# Shaping an antibody against a viral peptidyl-tRNA hydrolase

The target is a peptidyl-tRNA hydrolase, or possibly one domain of it, from an unclassified member of the Klosneuvirinae. The binder is an antibody Fv.

Target sequence: METKKEDNIVMYIILNSDLSMTKGKCVSQACHVVQLITEKILRSGYESDHIPEEYIIYKKWSLCPTKIVLKATTEQLIRLSKMDGASEMIDDGQTQVHPDSLTCVGFAPSNKLYDIMKDFKLL

Starting design: VH: QVQLVQSGAEVKKPGASVKVSCKASGYTFTNSDIHWVRQAPGQGLEWMGTIGPRSGRTNYAQKFQGRVSMTRDTSTSTVYMELSSLRYEDTAVYYCAREDVYVFPDGFYIATNYLDYWGQGTLVTVSS VL: QSVLTQPASVSGSPGQSITISCTGTSSDLEEYIKVSWYQQHPGKAPKLMIYEVSKRPSGVSSRFSGSKSGNTASLTISGLQAEDEADYYCFSLLSLGTYVFGGGTKLTVL

The two are predicted to dock like this:
Amino acid sequence: METKKEDNIVMYIILNSDLSMTKGKCVSQACHVVQLITEKILRSGYESDHIPEEYIIYKKWSLCPTKIVLKATTEQLIRLSKMDGASEMIDDGQTQVHPDSLTCVGFAPSNKLYDIMKDFKLL
Amino acid sequence: QVQLVQSGAEVKKPGASVKVSCKASGYTFTNSDIHWVRQAPGQGLEWMGTIGPRSGRTNYAQKFQGRVSMTRDTSTSTVYMELSSLRYEDTAVYYCAREDVYVFPDGFYIATNYLDYWGQGTLVTVSS
Amino acid sequence: QSVLTQPASVSGSPGQSITISCTGTSSDLEEYIKVSWYQQHPGKAPKLMIYEVSKRPSGVSSRFSGSKSGNTASLTISGLQAEDEADYYCFSLLSLGTYVFGGGTKLTVL
Repeated sequence: METKKEDNIVMYIILNSDLSMTKGKCVSQACHVVQLITEKILRSGYESDHIPEEYIIYKKWSLCPTKIVLKATTEQLIRLSKMDGASEMIDDGQTQVHPDSLTCVGFAPSNKLYDIMKDFKLL
Repeated sequence: QVQLVQSGAEVKKPGASVKVSCKASGYTFTNSDIHWVRQAPGQGLEWMGTIGPRSGRTNYAQKFQGRVSMTRDTSTSTVYMELSSLRYEDTAVYYCAREDVYVFPDGFYIATNYLDYWGQGTLVTVSS
Repeated sequence: QSVLTQPASVSGSPGQSITISCTGTSSDLEEYIKVSWYQQHPGKAPKLMIYEVSKRPSGVSSRFSGSKSGNTASLTISGLQAEDEADYYCFSLLSLGTYVFGGGTKLTVL
């Protein structure tokens, strides 16, 4: 019997496990990313001449808005940040962008990411 | 009314340096990154690097590492790109372009990863 | 050296639809690469046509649309017009804080 993982719409938030972030910092990074993703998707539904699929999926997700918080290495996060739907959180406090500046990657709600995300550990 | 206005064309000799300016208006200068992109005659677009005007942070394409320097002056809303040790193959039109970013008060940002407004371009010719 | 592959040229007749592809070099990944598309007429600066794979900025004709399948993004122009004759570039993140353009596609309207 096939699992019903395709029926689960989840917002994935992935934090950089290679960084020594405090619990408070981890929480603030996740909150920033969730805020941005939400605002961006809602705005797209008001500004488009047709309703984007991302907005439709978001509205379904909002009825039971599951978030899963994972951790990954810096190299894994860099790869994830290139994916459609990714929002990468970057530290602006250095004169150059180092790999250690990437604190978090969040994804718009989706039912298509499980096969990628299942191999990352919970925070 | 976002506008990026670049400095005028330059003619330089091999081995010299060139400094191109890009003056921004119509938006909050520190809420975006500025990218530099060049295009040699008959060729495609080539990404050179970015500068974040708030902090002055820079990212350069590996090809230009060591030859390019990007700076900004927040008081005039202007970014600069300097390319040194010029060669004949550096002859190109140089563009600045804006990437809007989402800035948070605690010193973090999220990039949008696209270039919504472009300067008019600056032709730099390297010839003897 | 571009990691985003575009056809060198494409052509169509007025009124037809055409599609320009942009393929990432990592074909073993099934993830969709986020891209933006730029139009450039000769002697002019590039103009943003599509961002975040499929979104259209204000002021861009609805004849322009973007889509994706696997590691390939596509720009589709419907109802082709003479003024659509231009070079088209895709653009994406290469690594943290660094970017790359595709090689460009010259669209000819016959």

The site spans helices carrying His32, Leu36 and Arg79 to Lys82, a strand from Ala86 to Asp91, and nearby loops. Binder residues take the prefix H: (heavy) or L: (light), and target residues take none. Numbering is sequential along each chain, without an antibody numbering scheme.

No experiment underlies these structures or outcomes; all are predictions. Each mutant is made from, and compared with, the current lead, initially the starting design.

## 1. Light positions 30, 57 and 93

Changing L:glutamate 30 to tyrosine, L:proline 57 to alanine and L:leucine 93 to histidine is, as I read the prediction, a large loss for binding. Of the original residues, only L:Leu93 steadily touches the target, at Lys82. The mutant cannot be placed reliably, so contacts cannot identify the cause.

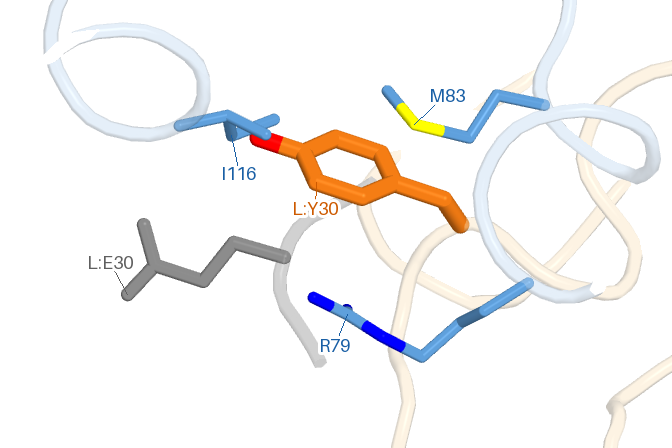
L:glutamate 30 to tyrosine, overlaid on the earlier pose near Arg79, Met83 and Ile116, with old side chain gray, new orange and target blue. The close-ups each come from a single predicted structure, whose polar contacts are dashed; a bond that most other predictions lack is treated as absent in the text.

## 2. Heavy 110, light 29 and 30

According to the prediction, H:isoleucine 110 to asparagine, L:leucine 29 to valine and L:glutamate 30 to tyrosine make the binder better at holding the target. L:Tyr30 rests against Arg79, Leu80, Met83, Ile116 and Phe120, a mostly hydrophobic patch that plausibly suits a ring better than a charge. H:Asn110 keeps Leu36 and trades its other packing for a hydrogen bond to the Glu88 backbone, while L:Val29 lets go of Arg79. Credit cannot be divided, and all three mutations enter the current lead.

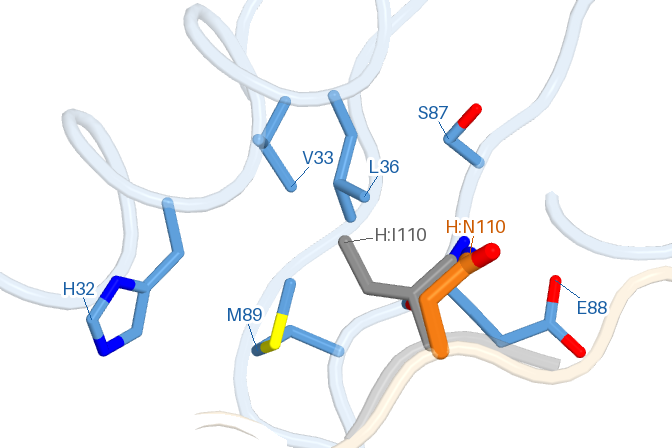
H:isoleucine 110 to asparagine, near Val33, Leu36 and Glu88.

## 3. Heavy 100 and 110, light 30

If H:aspartate 100 to asparagine, H:asparagine 110 to isoleucine and L:tyrosine 30 to glycine go ahead, the current lead is expected to remain the better binder. Isoleucine recovers packing on Val33, Ser87 and Met89 but forfeits the backbone hydrogen bond. Glycine leaves the hydrophobic patch, and H:100 has no steady contact either way. The recovered packing seems insufficient compensation.

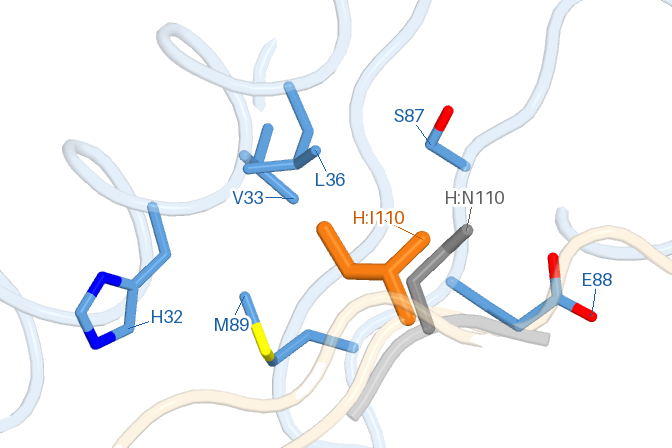
H:asparagine 110 to isoleucine, near Val33, Leu36 and Met89.

## 4. Heavy 110, light 30 and 93

With H:asparagine 110 to isoleucine, L:tyrosine 30 to glutamate and L:leucine 93 to phenylalanine, predicted binding strength shrinks sharply. No dependable pose emerges. The reversions remove mutant 2's new bond and ring, while phenylalanine may crowd Lys82.

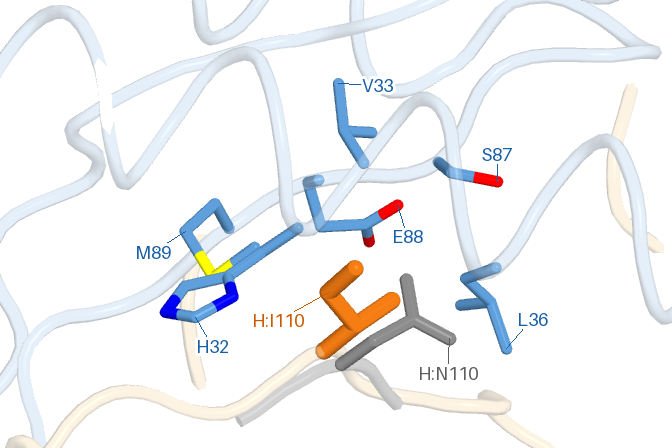
H:asparagine 110 to isoleucine, beside Leu36, Ser87 and Glu88.

## 5. Light 93

On its own, L:leucine 93 to histidine is a predicted loss for binding. Histidine abandons the Lys82 contact, and nearby L:Leu96 slips off Ile90 and Pro99. Leucine probably fits lysine's hydrocarbon stem better than a flat ring does, consistent with mutants 1 and 4.

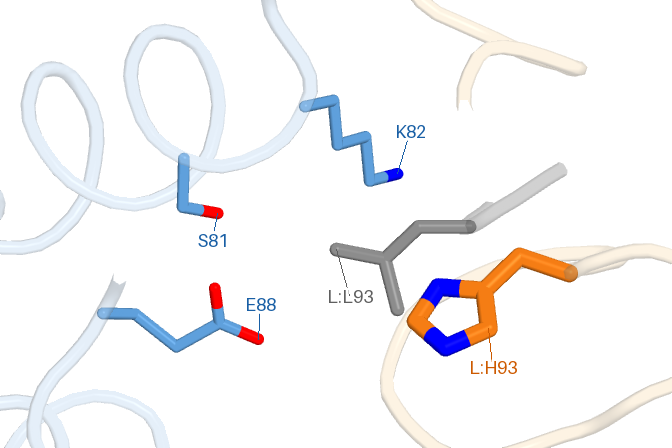
L:leucine 93 to histidine, near Ser81, Lys82 and Glu88.

## 6. Heavy 102, 106 and 111

In the model, H:tyrosine 102 to isoleucine, H:aspartate 106 to leucine and H:alanine 111 to histidine make the binder far worse at holding the target. H:Ile102 keeps Leu36 but cannot hydrogen-bond to Gln35, and H:Leu106 loses aspartate's bond to His32. Heavy-chain CDR2 also surrenders links to Asp92 and Thr95. New contacts, including H:His111 on Ile90, apparently cannot replace these polar interactions.

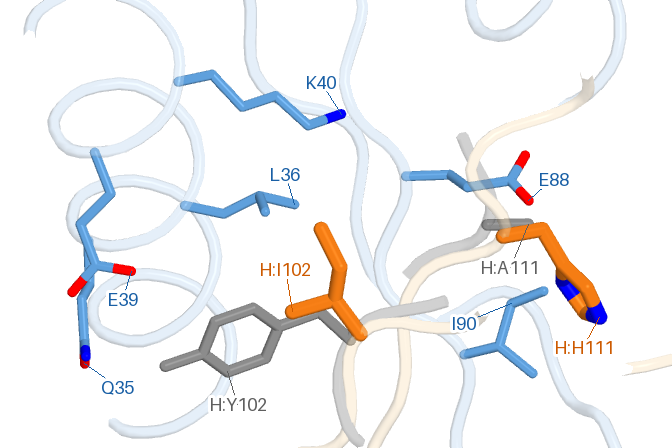
H:tyrosine 102 to isoleucine and H:alanine 111 to histidine, near Gln35, Leu36 and Ile90.

## 7. Light 32

If L:tyrosine 32 to arginine is adopted, the current lead should, by prediction, still bind better. Arginine preserves the backbone bond to Asp84 and adds packing on Met83 and Leu113. However, the L:Lys34 salt bridge to Glu88 and the H:Thr58 bond to Thr95 disappear, so losses elsewhere may outweigh the local gain.

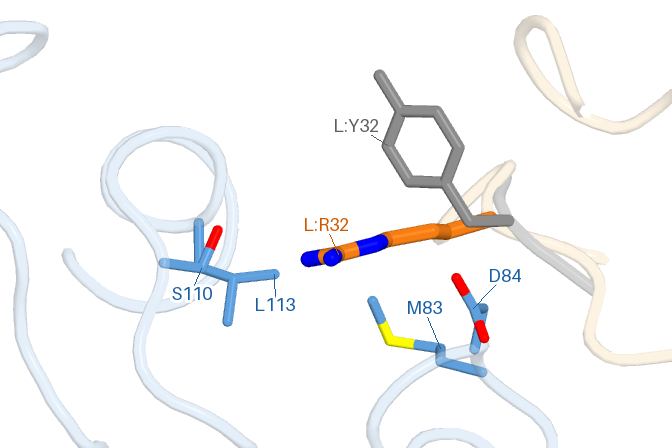
L:tyrosine 32 to arginine, near Met83, Asp84 and Leu113.

## 8. Heavy 104

For H:phenylalanine 104 to serine, computed binding strength falls steeply. The ring sits against His32, Leu36 and Met89, and without it the model finds no trustworthy arrangement. This lone mutation suggests a hydrophobic anchor that small, polar serine cannot supply.

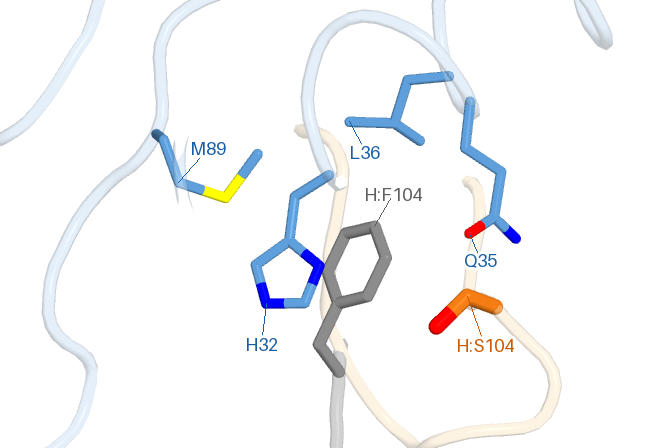
H:phenylalanine 104 to serine, overlaid on the earlier pose near His32, Leu36 and Met89.

## 9. Heavy 107 and 113, light 97

I read H:glycine 107 to serine, H:asparagine 113 to arginine and L:glycine 97 to isoleucine as a large predicted loss. In the current lead, H:Gly107 bonds backbone to backbone with Asp92, H:Asn113 bonds to Glu88, and L:Gly97 grazes Val97. Replacing glycines may strain the loops, but the mutant's uncertain pose leaves this open.

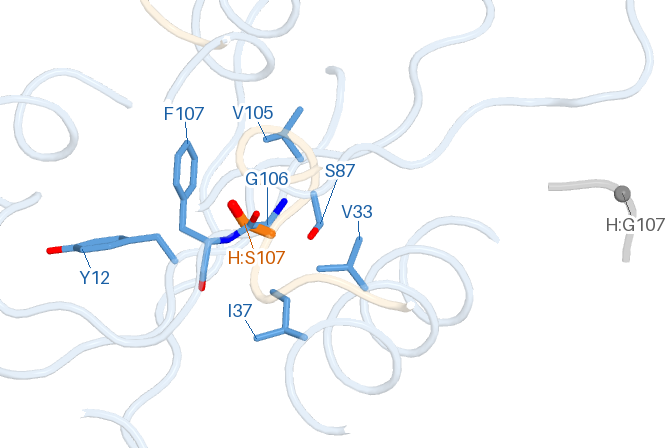
H:glycine 107 to serine, overlaid on the earlier pose, with Val33, Ile37 and Ser87 drawn.

## 10. Heavy 104 and 109, light 28

The prediction has H:phenylalanine 104 to threonine, H:tyrosine 109 to asparagine and L:aspartate 28 to glutamate making the binder much worse at holding the target. No reliable pose remains. L:Asp28 only brushes Arg79, but H:Tyr109 lies along Ile90 to Asp92. Given mutant 8, losing the H:Phe104 ring might alone suffice.

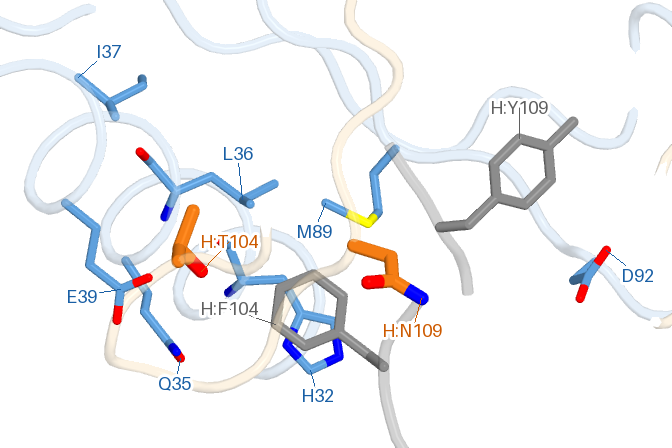
H:tyrosine 109 to asparagine and H:phenylalanine 104 to threonine, overlaid on the earlier pose near His32, Leu36 and Asp92.

## 11. Heavy 110, light 96 and 97

Should H:asparagine 110 to isoleucine, L:leucine 96 to proline and L:glycine 97 to threonine go ahead, the current lead stays far ahead in predicted binding. Isoleucine again exchanges the Glu88 bond for packing. Proline keeps Leu102 and reaches Ile78 but loses Ile90, Val97 and Pro99, while threonine meets Asp100. H:Phe108 also leaves Ile90, suggesting a poorer fit along the strand.

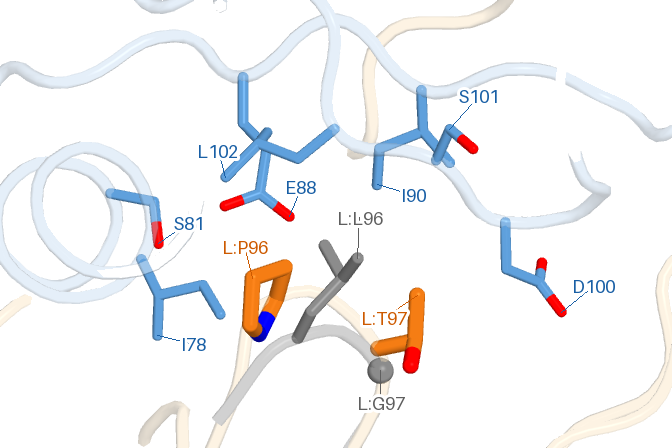
L:leucine 96 to proline and L:glycine 97 to threonine, near Ile78, Ile90, Asp100 and Leu102.

## 12. Heavy 103 and 113, light 94

With H:valine 103 to tyrosine, H:asparagine 113 to arginine and L:leucine 94 to glutamate, modelled binding strength grows. Tyrosine reaches Asp92, where valine makes no steady contact. Arginine turns the Glu88 hydrogen bond into a salt bridge, and L:Glu94 bonds through its backbone to Lys82, which leucine only grazes. Any of these could help, and all join the current lead. Arginine's success in this company points suspicion in mutant 9 toward the glycine replacements.

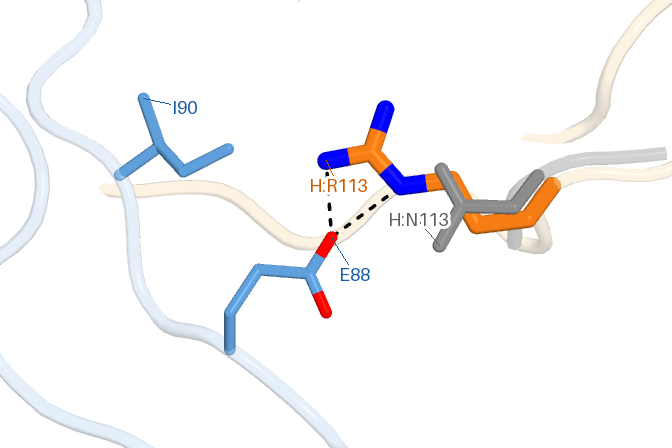
H:asparagine 113 to arginine, near Glu88 and Ile90.

## 13. Heavy 106 and 113, light 30

Together, H:aspartate 106 to proline, H:arginine 113 to asparagine and L:tyrosine 30 to histidine look like a loss for predicted binding. Proline leaves His32, asparagine gives up the Glu88 salt bridge, and histidine misses the hydrophobic patch. H:Tyr103 also loses Asp92. New contacts from neighbouring residues to His32 and Lys40 seem not to compensate.

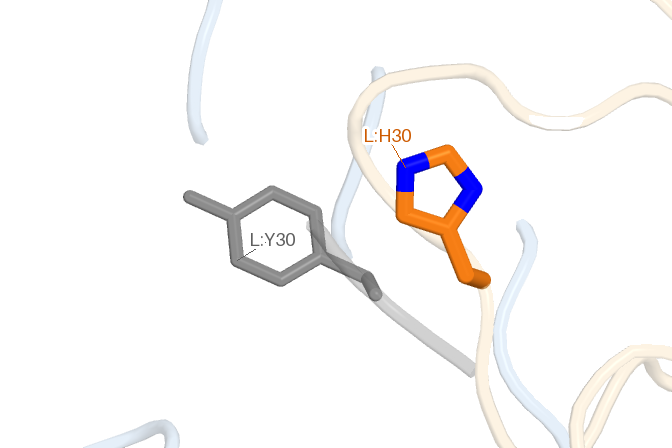
L:tyrosine 30 to histidine, with the old binder overlaid on the new pose and no target residue close enough to draw.

## 14. Heavy 52

According to the prediction, H:glycine 52 to lysine makes the binder better at holding the target, and it is kept. Where glycine has no steady contact, lysine only grazes Asp100, so the benefit is probably indirect. H:Arg57 now packs on Pro99 and forms a salt bridge with Asp100, which H:Tyr109 also hydrogen-bonds. Contacts with Thr95 and the H:Ser55 bond to Asp92 are lost. Added positive charge may favor this rearrangement on an acidic loop.

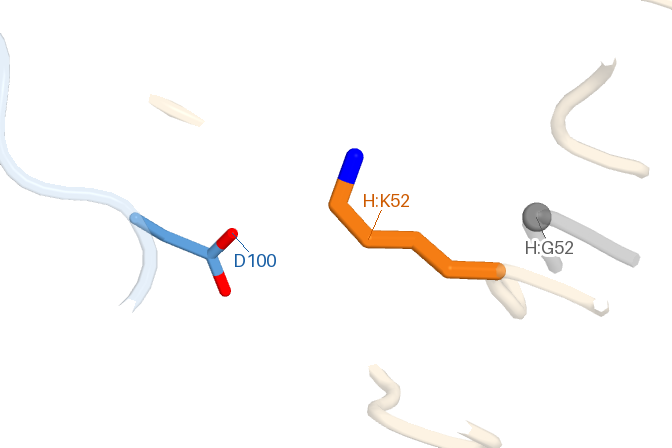
H:glycine 52 to lysine, near Asp100.

## What the target wants

Mutant 14 is the best design overall, with a confidently modelled interface and far better predicted binding than the start. It carries H:Lys52, H:Tyr103, H:Asn110, H:Arg113, L:Val29, L:Tyr30 and L:Glu94.

Final design: VH: QVQLVQSGAEVKKPGASVKVSCKASGYTFTNSDIHWVRQAPGQGLEWMGTIKPRSGRTNYAQKFQGRVSMTRDTSTSTVYMELSSLRYEDTAVYYCAREDVYYFPDGFYNATRYLDYWGQGTLVTVSS VL: QSVLTQPASVSGSPGQSITISCTGTSSDVYEYIKVSWYQQHPGKAPKLMIYEVSKRPSGVSSRFSGSKSGNTASLTISGLQAEDEADYYCFSLESLGTYVFGGGTKLTVL

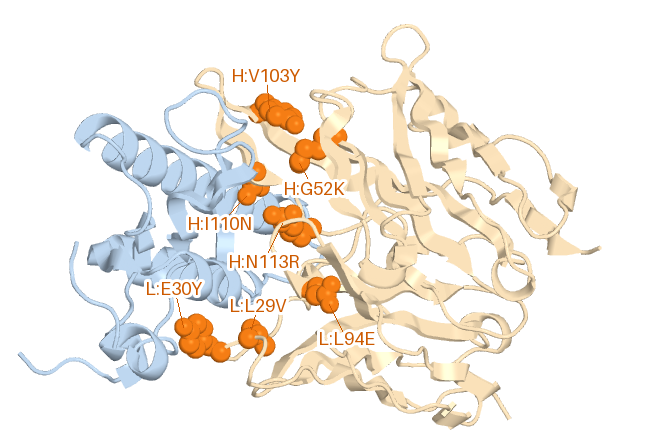
The final complex, with target pale blue, binder pale orange and side chains changed from the start as orange spheres.

Single mutations give the clearest guidance. The predictions favor a hydrophobic ring at H:104 against His32, Leu36 and Met89, leucine at L:93 against Lys82, tyrosine over arginine at L:32, and lysine at H:52 near Asp100.

With less certainty, they favor L:Tyr30 on the patch around Met83, H:Asn110 bonding to the Glu88 backbone, H:Arg113 pairing with its carboxylate, and H:Asp106 bonding to His32. H:Gly107, H:Phe108 and H:Tyr109 line the target around Ile90 to Asp92, with H:Arg57 bridging Asp92 and Asp100.

The predictions argue against small polar residues at H:104, rings at L:93 and, tentatively, replacing H:Gly107 or L:Gly97. Extra local packing also appears a poor trade when it costs established polar contacts.